A binder at this site faces two kinds of chemistry at once: nonpolar side chains on helices, which need covering, and nearby charged residues, which need partners or access to water. The target is a bacterial putative addiction module antidote protein, and the binder is an antibody Fv. All structures and binding effects described here are computed, not measured.

Target: MAKKTKKPYREHDADFVTRLKDPEFAYEYLKATLDEKDMPEVFMDALSHVAKAKGVREIATETKLNRENLYKLLSKDGNPTLSSLYSILDALGLKLSLEPKKKAI

Starting design: VH: QVQLVQSGAEVKKPGSSVKVSCKASGYFASLYWASWVRQAPGQGLEYLGIIFLGNGRANYNEKFKGRVTITADKSTSTAYMELSSLRSEDTAVYYCARGTTIDSRRYGKSDVWGQGTMVTVSS VL: DVVMTQSPLSLPVTLGQPASISCRSSQSLNESEAYESIYWFQQRPGQSPRRLIYKLSNRDSGVPDRFSGSGSGTDFTLKISRVEAEDVGVYYCMQRLRGQRTFGQGTKLEIK

Modelled complex:
Amino acid sequence: MAKKTKKPYREHDADFVTRLKDPEFAYEYLKATLDEKDMPEVFMDALSHVAKAKGVREIATETKLNRENLYKLLSKDGNPTLSSLYSILDALGLKLSLEPKKKAI
Amino acid sequence: QVQLVQSGAEVKKPGSSVKVSCKASGYFASLYWASWVRQAPGQGLEYLGIIFLGNGRANYNEKFKGRVTITADKSTSTAYMELSSLRSEDTAVYYCARGTTIDSRRYGKSDVWGQGTMVTVSS
Amino acid sequence: DVVMTQSPLSLPVTLGQPASISCRSSQSLNESEAYESIYWFQQRPGQSPRRLIYKLSNRDSGVPDRFSGSGSGTDFTLKISRVEAEDVGVYYCMQRLRGQRTFGQGTKLEIK
């Protein structure tokens, strides 16, 4: 009897993709990746997940970025310019800001 | 809400390896950090390492680098910790934990611990 | 390697009285390092640990406001303003400087 090939699990992935389209959920997901300061590449992976959930074509249209460049920027080796990062985050319903470090009391 | 369910207790011989699983449930499962901490009987807590479930990226306590391997399977929302070259002093309860500094009223508690897995290394 | 040394290791307390647990790091932590690195955990008898305090002084969700964390330099403190019966357990400080986490030895809190 031939060995049966099992399909990848997709049902949690579909629910997760839907949640990533919600800007508040995406914010919390991206913010969580910054909890480990020594692993900044995890933030870029998470940004790619959020962007793919919204749709890279839709983001390219809203940011006026070339779609092919956008795929490259969101790859594991991507290095977006600050301008591109601002535009991508804005298209995701997010903005980049700074907070001063809190001082110990 | 998220729960972490660990694999059952194990009895191992010195020199062997053990692999403990930690299955996360809920729609946040692939998004968060999972850490591994152990506690020898009557002793304190000791950190082993951490993994991001979304991409499988791991970092380790230097004390255990070379003996511990932490992996993740996104398709099953499961993290794994494997400890090799077991010794009697590795007898402990092994915990997985998810934790971020984000408290989310919308998505639940950020700090969640598994029930623990007793690993006994008998000489 | 940053070593975290707790005192006392055993802390009997009368119900309703305050309790204070000290944690000393082997390295001085500047204000930013302390804020980013200092955590407190509770382990009740027979249970998994839980986080009480993250980033020096922030209480985790569901943690009563009688718990507070503070400190600077090498000296960090967990205070319980009024000890209740449910507070029995072992308390651990932890630092996570540069991703390397180390726990204190634990402080066992008991009711007199």
């Amino acid at each position: 009897m031939a060995k049966k090939t099992k399909k990848p699990y997709r049902e949690h992935d579909a629910d997760f993709v839907t949640r990533l389209k919600d800007p508040e959920f995406a914010y919390e997901y991206l913010k969580a990746t910054l909890d480990e300061k020594d692993m900044p590449e995890v933030f870029m992976d998470a940004l790619s997940h959020v962007a793919k959930a919204k749709g890279v074509r839709e983001i390219a249209t809203e940011t006026k970025l070339n779609r092919e460049n956008l795929y490259k920027l969101l790859s594991k080796d991507g290095n977006p310019t600050l301008s591109s990062l601002y535009s991508i985050l804005d298209a995701l319903g997010l903005k980049l800001s700074l907070e001063p470090k809190k001082k110990a009391i | 809400q998220v729960q972490l369910v660990q694999s059952g207790a194990e009895v191992k011989k010195p020199g062997s390896s053990v692999k403990v699983s930690c299955k996360a449930s809920g729609y946040f499962a692939s998004l968060y950090w999972a850490s591994w901490v152990r506690q020898a009987p009557g002793q304190g807590l000791e950190y082993l390492g951490i993994i991001f479930l979304g991409n499988g990226r791991a970092n380790y306590n230097e004390k255990f680098k070379g003996r511990v391997t932490i992996t993740a399977d996104k398709s099953t929302s499961t993290a794994y910790m494997e400890l090799s070259s077991l010794r009697s002093e590795d007898t402990a309860v092994y915990y997985c934990a998810r934790g971020t500094t984000i408290d989310s009223r919308r998505y639940g508690k950020s700090d969640v611990w598994g029930q623990g897995t007793m690993v006994t290394v008998s000489s | 390697d940053v070593v975290m040394t707790q005192s006392p290791l055993s802390l009997p307390v009368t119900l309703g009285q305050p309790a204070s647990i000290s944690c000393r790091s082997s390295q001085s932590l500047n204000e930013s390092e302390a804020y980013e690195s200092i955590y407190w955990f509770q382990q009740r008898p027979g249970q998994s640990p839980r986080r009480l305090i993250y980033k020096l002084s922030n209480r985790d969700s569901g943690v009563p406001d009688r718990f507070s964390g503070s400190g600077s330099g090498t000296d960090f403190t967990l205070k319980i303003s009024r000890v209740e019966a449910e507070d029995v357990g072992v308390y651990y400080c932890m630092q996570r400087l540069r991703g390397q986490r180390t726990f204190g030895q634990g402080t066992k809190l008991e009711i007199k």

Numbering is sequential along each chain and follows no antibody scheme. Binder residues are marked heavy or light, and all others are the target's. Each candidate makes one replacement in the parent, the best design so far.

## Light A34G

Light A34, in CDR-L1, has no steady contact with the target. The calculation is indifferent to its replacement by glycine, and the parent stays. Glycine finds no partner either, and the loss of a backbone hydrogen bond from heavy T101 to target D35 carries no evident cost.

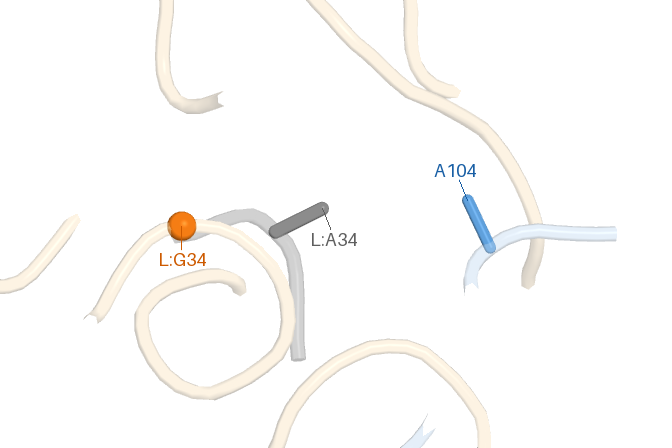
Light A34G near target A104, with the old side chain in gray, the new residue in orange and the target in blue. Each close-up shows one of several predicted models, with close polar atoms joined by dashes; the text goes by what most predictions agree on, which may be fewer bonds.

## Heavy W33I

Heavy W33, in CDR-H1, hydrogen-bonds to the backbone of target A32 and lies against T33, E36, M39 and V42. Isoleucine here is disfavored by the calculation. It only grazes E36, the pose shifts, and heavy L31, I50 and F52 each lose packing. Its branching close to the backbone may make it an awkward substitute for the flat ring.

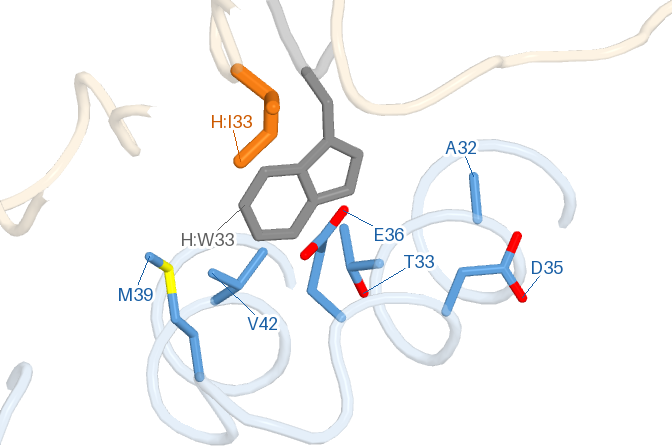
Heavy W33I with target A32, T33, D35, E36, M39 and V42.

## Light L56K

Lysine replaces light L56, a CDR-L2 residue resting on target A104. The calculation disfavors this candidate. The lysine holds no steady contact, and light S32 and Y35 let go of target K101 and K102, although the heavy chain gains some contacts. A positive charge may be unwelcome beside the target's lysine-rich tail.

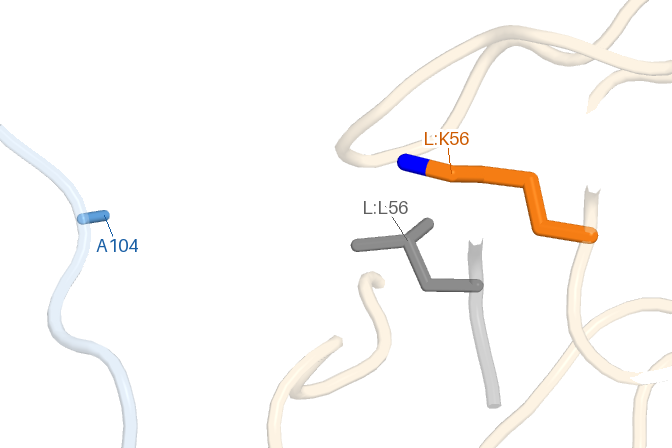
Light L56K with target A104.

## Heavy I50R

Heavy I50, in CDR-H2, touches target E36. With arginine in its place, the candidate is neither favored nor disfavored, so the parent is kept. The arginine forms salt bridges with E36 and D38, but backbone hydrogen bonds from heavy T101 and light G99 disappear, as does the contact of heavy W33 with target T33. Gains and losses may cancel.

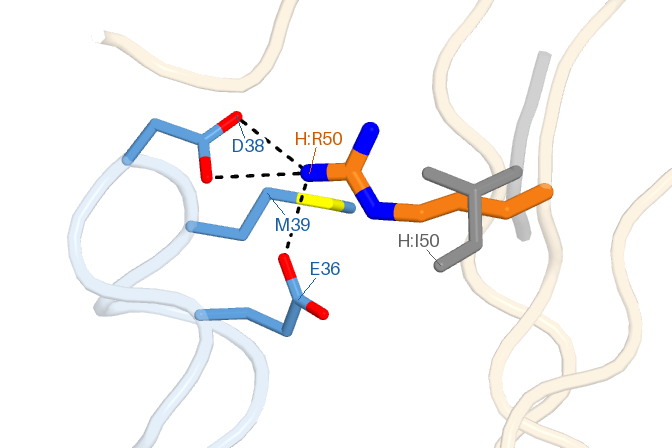
Heavy I50R with target E36, D38 and M39.

## Heavy W33L

Leucine takes the place of heavy W33, which bonds to the target A32 backbone and covers T33, E36, M39 and V42. The calculation has no clear preference, and tryptophan stays. Leucine keeps only E36, while in a shifted pose heavy Y32 reaches target Y29 and heavy F52 reaches E41 and D45. This repacking may offset the lost contacts in a way that isoleucine does not allow.

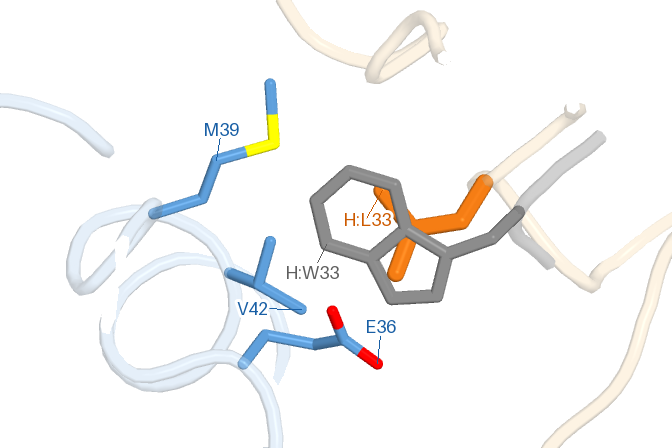
Heavy W33L with target E36, M39 and V42, the old binder laid onto the new pose.

## Heavy T100A

Heavy T100, in CDR-H3, only brushes target A32 and D35. Its replacement by alanine is favored by the calculation, and this candidate becomes the parent. Alanine itself just grazes D35, but heavy Y27 gains hydrogen bonds to target R19 and D22, and heavy F28 reaches E24. The benefit is probably indirect, with a smaller side chain letting the loops settle differently.

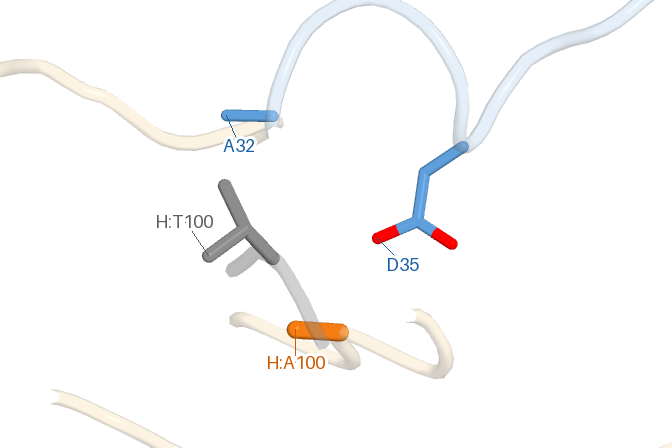
Heavy T100A with target A32 and D35.

## Light Y35E

Light Y35, in CDR-L1, lies against target K101 and hydrogen-bonds to the K102 backbone. The calculation disfavors glutamate at this position. Both contacts give way to one with A104, and no salt bridge forms despite the nearby lysines. The tyrosine's reach and hydroxyl seem to suit the tail better than an opposite charge does.

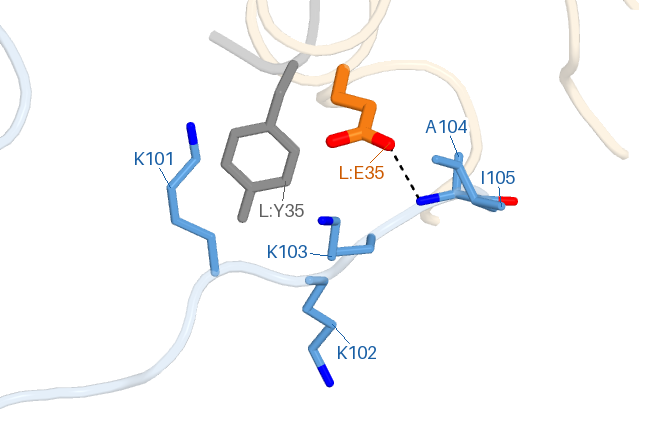
Light Y35E with target K101 through I105.

## Heavy R106Y

Tyrosine replaces heavy R106 of CDR-H3, whose backbone hydrogen-bonds to target E28. The result is disfavored. The ring rests on E28 but the hydrogen bond is gone, and a new salt bridge between heavy R105 and target E24 apparently fails to compensate. Removing a positive charge near these acidic residues may also count against it.

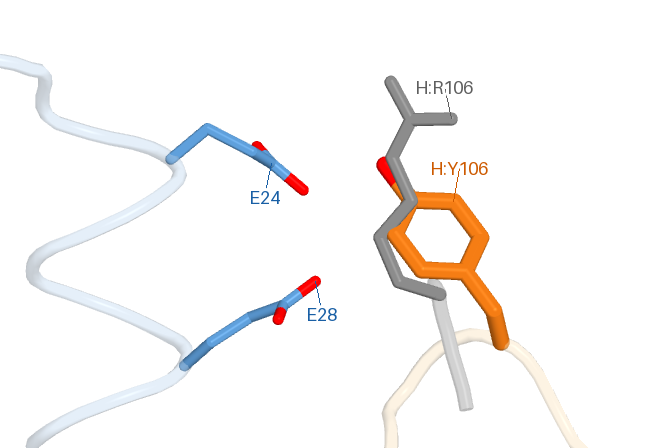
Heavy R106Y with target E24 and E28.

## Heavy F52L

Heavy F52, in CDR-H2, sits on a helical patch formed by target Y29, A32, T33 and V42. Leucine is strongly disfavored by the calculation. No reliable pose emerges, so its contacts cannot be described. Since leucine is also nonpolar, the patch probably needs the ring's size and flat shape.

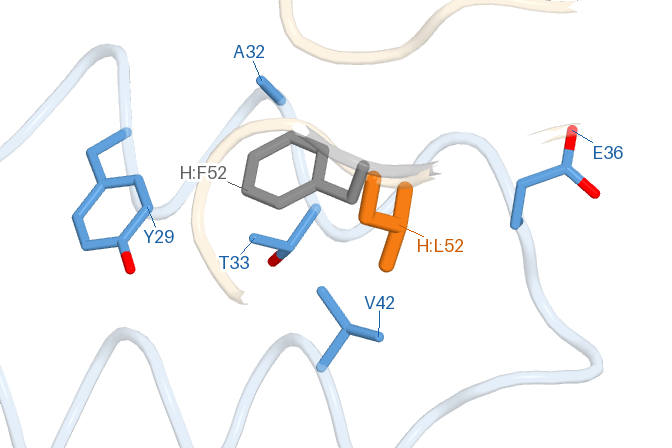
Heavy F52L laid onto the parent's pose, with target Y29, A32, T33 and V42.

## Heavy F28G

Glycine removes the side chain of heavy F28, a CDR-H1 residue touching target E24, F25 and E28. The calculation disfavors the replacement. Glycine has no steady contact, the pose moves, and heavy Y27 loses hydrogen bonds to target R19 and D22. Added backbone flexibility may unsettle the loop, so this need not mean that the ring itself is required.

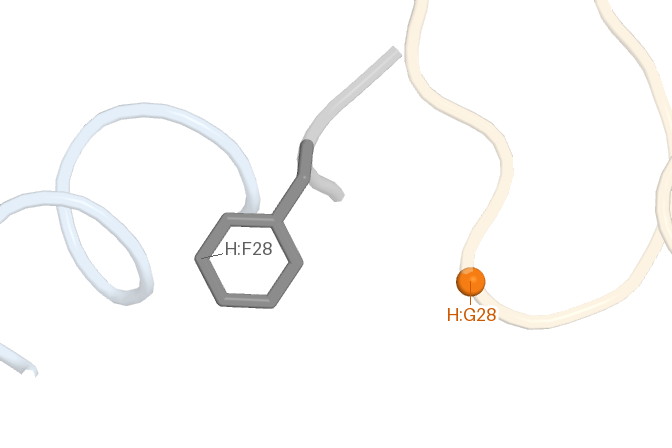
Heavy F28G, the old binder laid onto the new pose, with no target residue close enough to draw.

## Heavy F52S

Small, polar serine replaces the heavy F52 ring that covers target Y29, A32, T33 and V42. This candidate is disfavored by a wide margin and cannot be placed on the target with confidence. Serine presumably leaves the nonpolar patch uncovered.

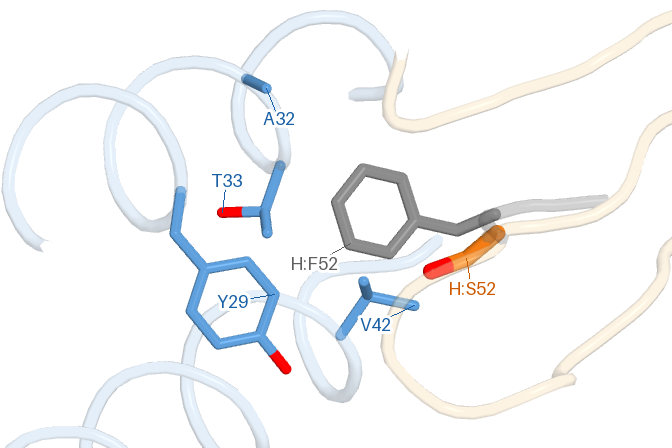
Heavy F52S laid onto the parent's pose, with target Y29, A32, T33 and V42.

## Heavy R57M

Heavy R57, in CDR-H2, lies along target E41 and V42 and forms a salt bridge with D45, while sitting close to the like charge of K76. Methionine is favored by the calculation and joins heavy T100A in the parent. It fits against all four residues, although heavy Y27 loses contacts elsewhere. Relief of the repulsion, with a long side chain retained, likely outweighs the lost salt bridge.

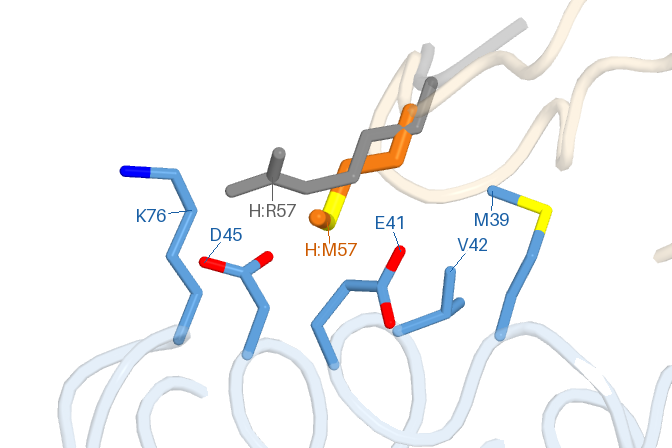
Heavy R57M with target M39, E41, V42, D45 and K76.

## Heavy F28N

In this parent, heavy F28 touches only target F25. The calculation favors asparagine here, and the replacement is carried forward. Asparagine makes only glancing contact with R19 and F25, but new hydrogen bonds link the heavy G54 backbone to target Y29 and the framework residue heavy K74 to target H12. A smaller polar residue may permit this fit without the looseness of glycine.

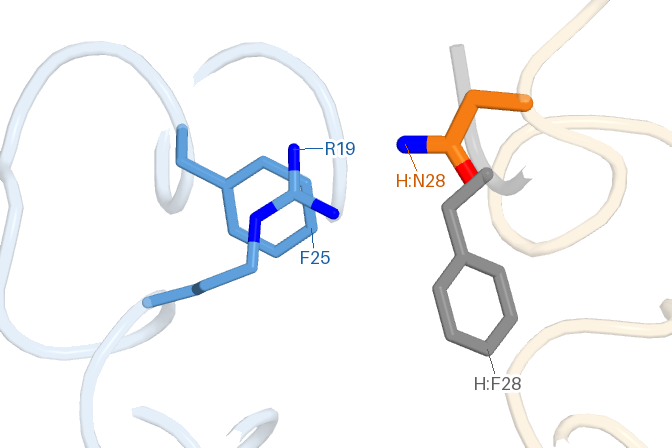
Heavy F28N with target R19 and F25, the old binder laid onto the new pose.

## Light R96W

Light R96, in CDR-L3, forms salt bridges with target E36 and D38. Replacing it with tryptophan is heavily disfavored. The ring touches E36, but both bridges vanish, the pose shifts, and heavy G54 and I102 lose their contacts with target Y29 and D35. The acidic loop appears to need a positive partner here, and the ring's bulk may add to the cost.

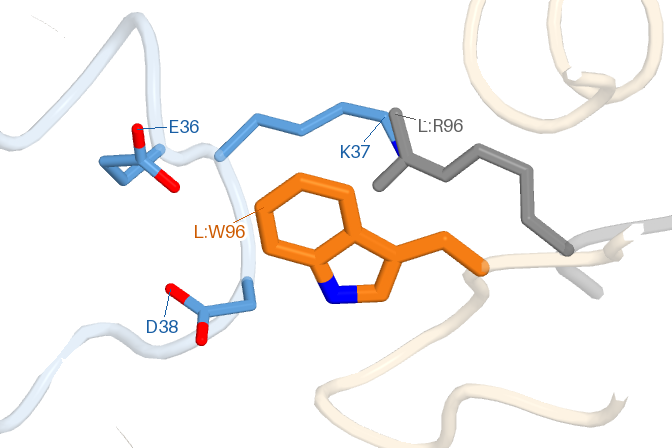
Light R96W with target E36, K37 and D38.

## Heavy F52R

This candidate puts arginine where heavy F52 meets target Y29, A32, T33 and V42. The calculation strongly disfavors it and yields no trustworthy pose. Arginine is large, but a flexible, charged side chain is probably a poor match for this mostly nonpolar surface.

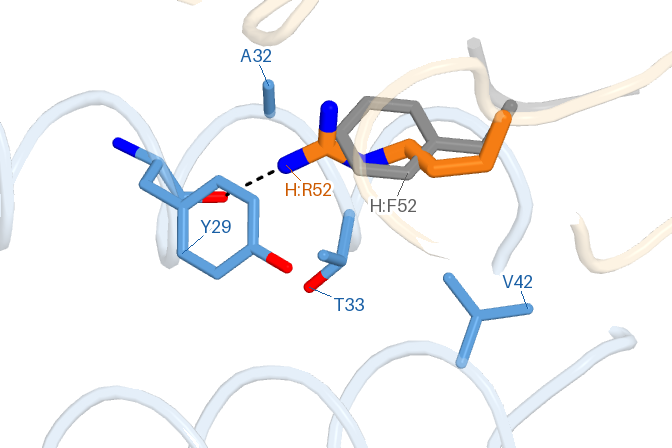
Heavy F52R with target Y29, A32, T33 and V42.

## Heavy L53I

Heavy L53, in CDR-H2, hydrogen-bonds through its backbone to target Y9. Isoleucine comes out about level in the calculation, and the parent is retained. It has no steady contact, and heavy G54 loses its bond to target Y29, while heavy R105 gains a salt bridge with target E99. These scattered changes offer no clear explanation for the tie.

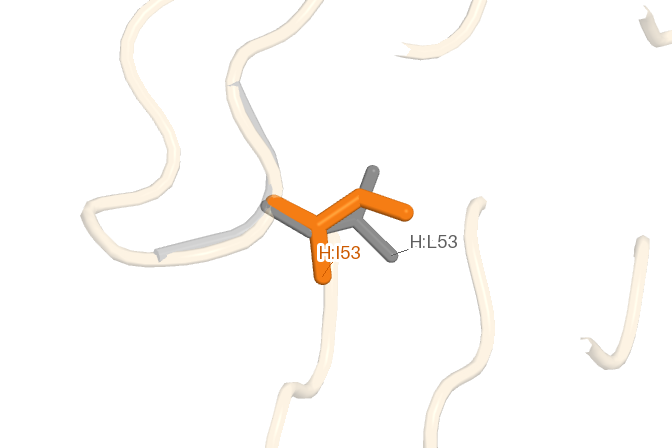
Heavy L53I, with no target residue close enough to draw.

## The best design and what the predictions favor

The best design is heavy T100A + heavy R57M + heavy F28N. The calculation strongly favors it over the start and models its interface with confidence.

Final design: VH: QVQLVQSGAEVKKPGSSVKVSCKASGYNASLYWASWVRQAPGQGLEYLGIIFLGNGMANYNEKFKGRVTITADKSTSTAYMELSSLRSEDTAVYYCARGATIDSRRYGKSDVWGQGTMVTVSS VL: DVVMTQSPLSLPVTLGQPASISCRSSQSLNESEAYESIYWFQQRPGQSPRRLIYKLSNRDSGVPDRFSGSGSGTDFTLKISRVEAEDVGVYYCMQRLRGQRTFGQGTKLEIK

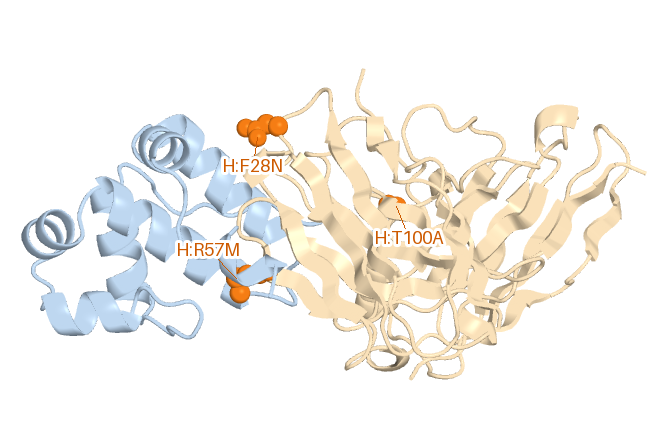
The whole final complex, with the target in pale blue, the binder in pale orange and the side chains that differ from the start as orange spheres.

The predictions favor an interface built on two anchors: phenylalanine at heavy 52, covering target Y29, A32, T33 and V42, and arginine at light 96, paired with target E36 and D38. Around them, they favor keeping light Y35 against the target's tail and heavy R106, which ends up in a salt bridge with target D35. Heavy W33 spans the nonpolar patch and the acidic loop, and leucine is tolerated there while isoleucine is not.

Elsewhere, the calculation prefers a long, neutral methionine at heavy 57 near target K76, a small alanine at heavy 100 and a polar asparagine at heavy 28. It argues most strongly against losing the ring at heavy 52 or trading the charge at light 96 for tryptophan, and also against glycine at heavy 28, lysine at light 56 and glutamate at light 35. Salt bridges alone are a poor guide to predicted binding: adding them at heavy 50 brings no clear gain, while giving one up at heavy 57 accompanies an improvement.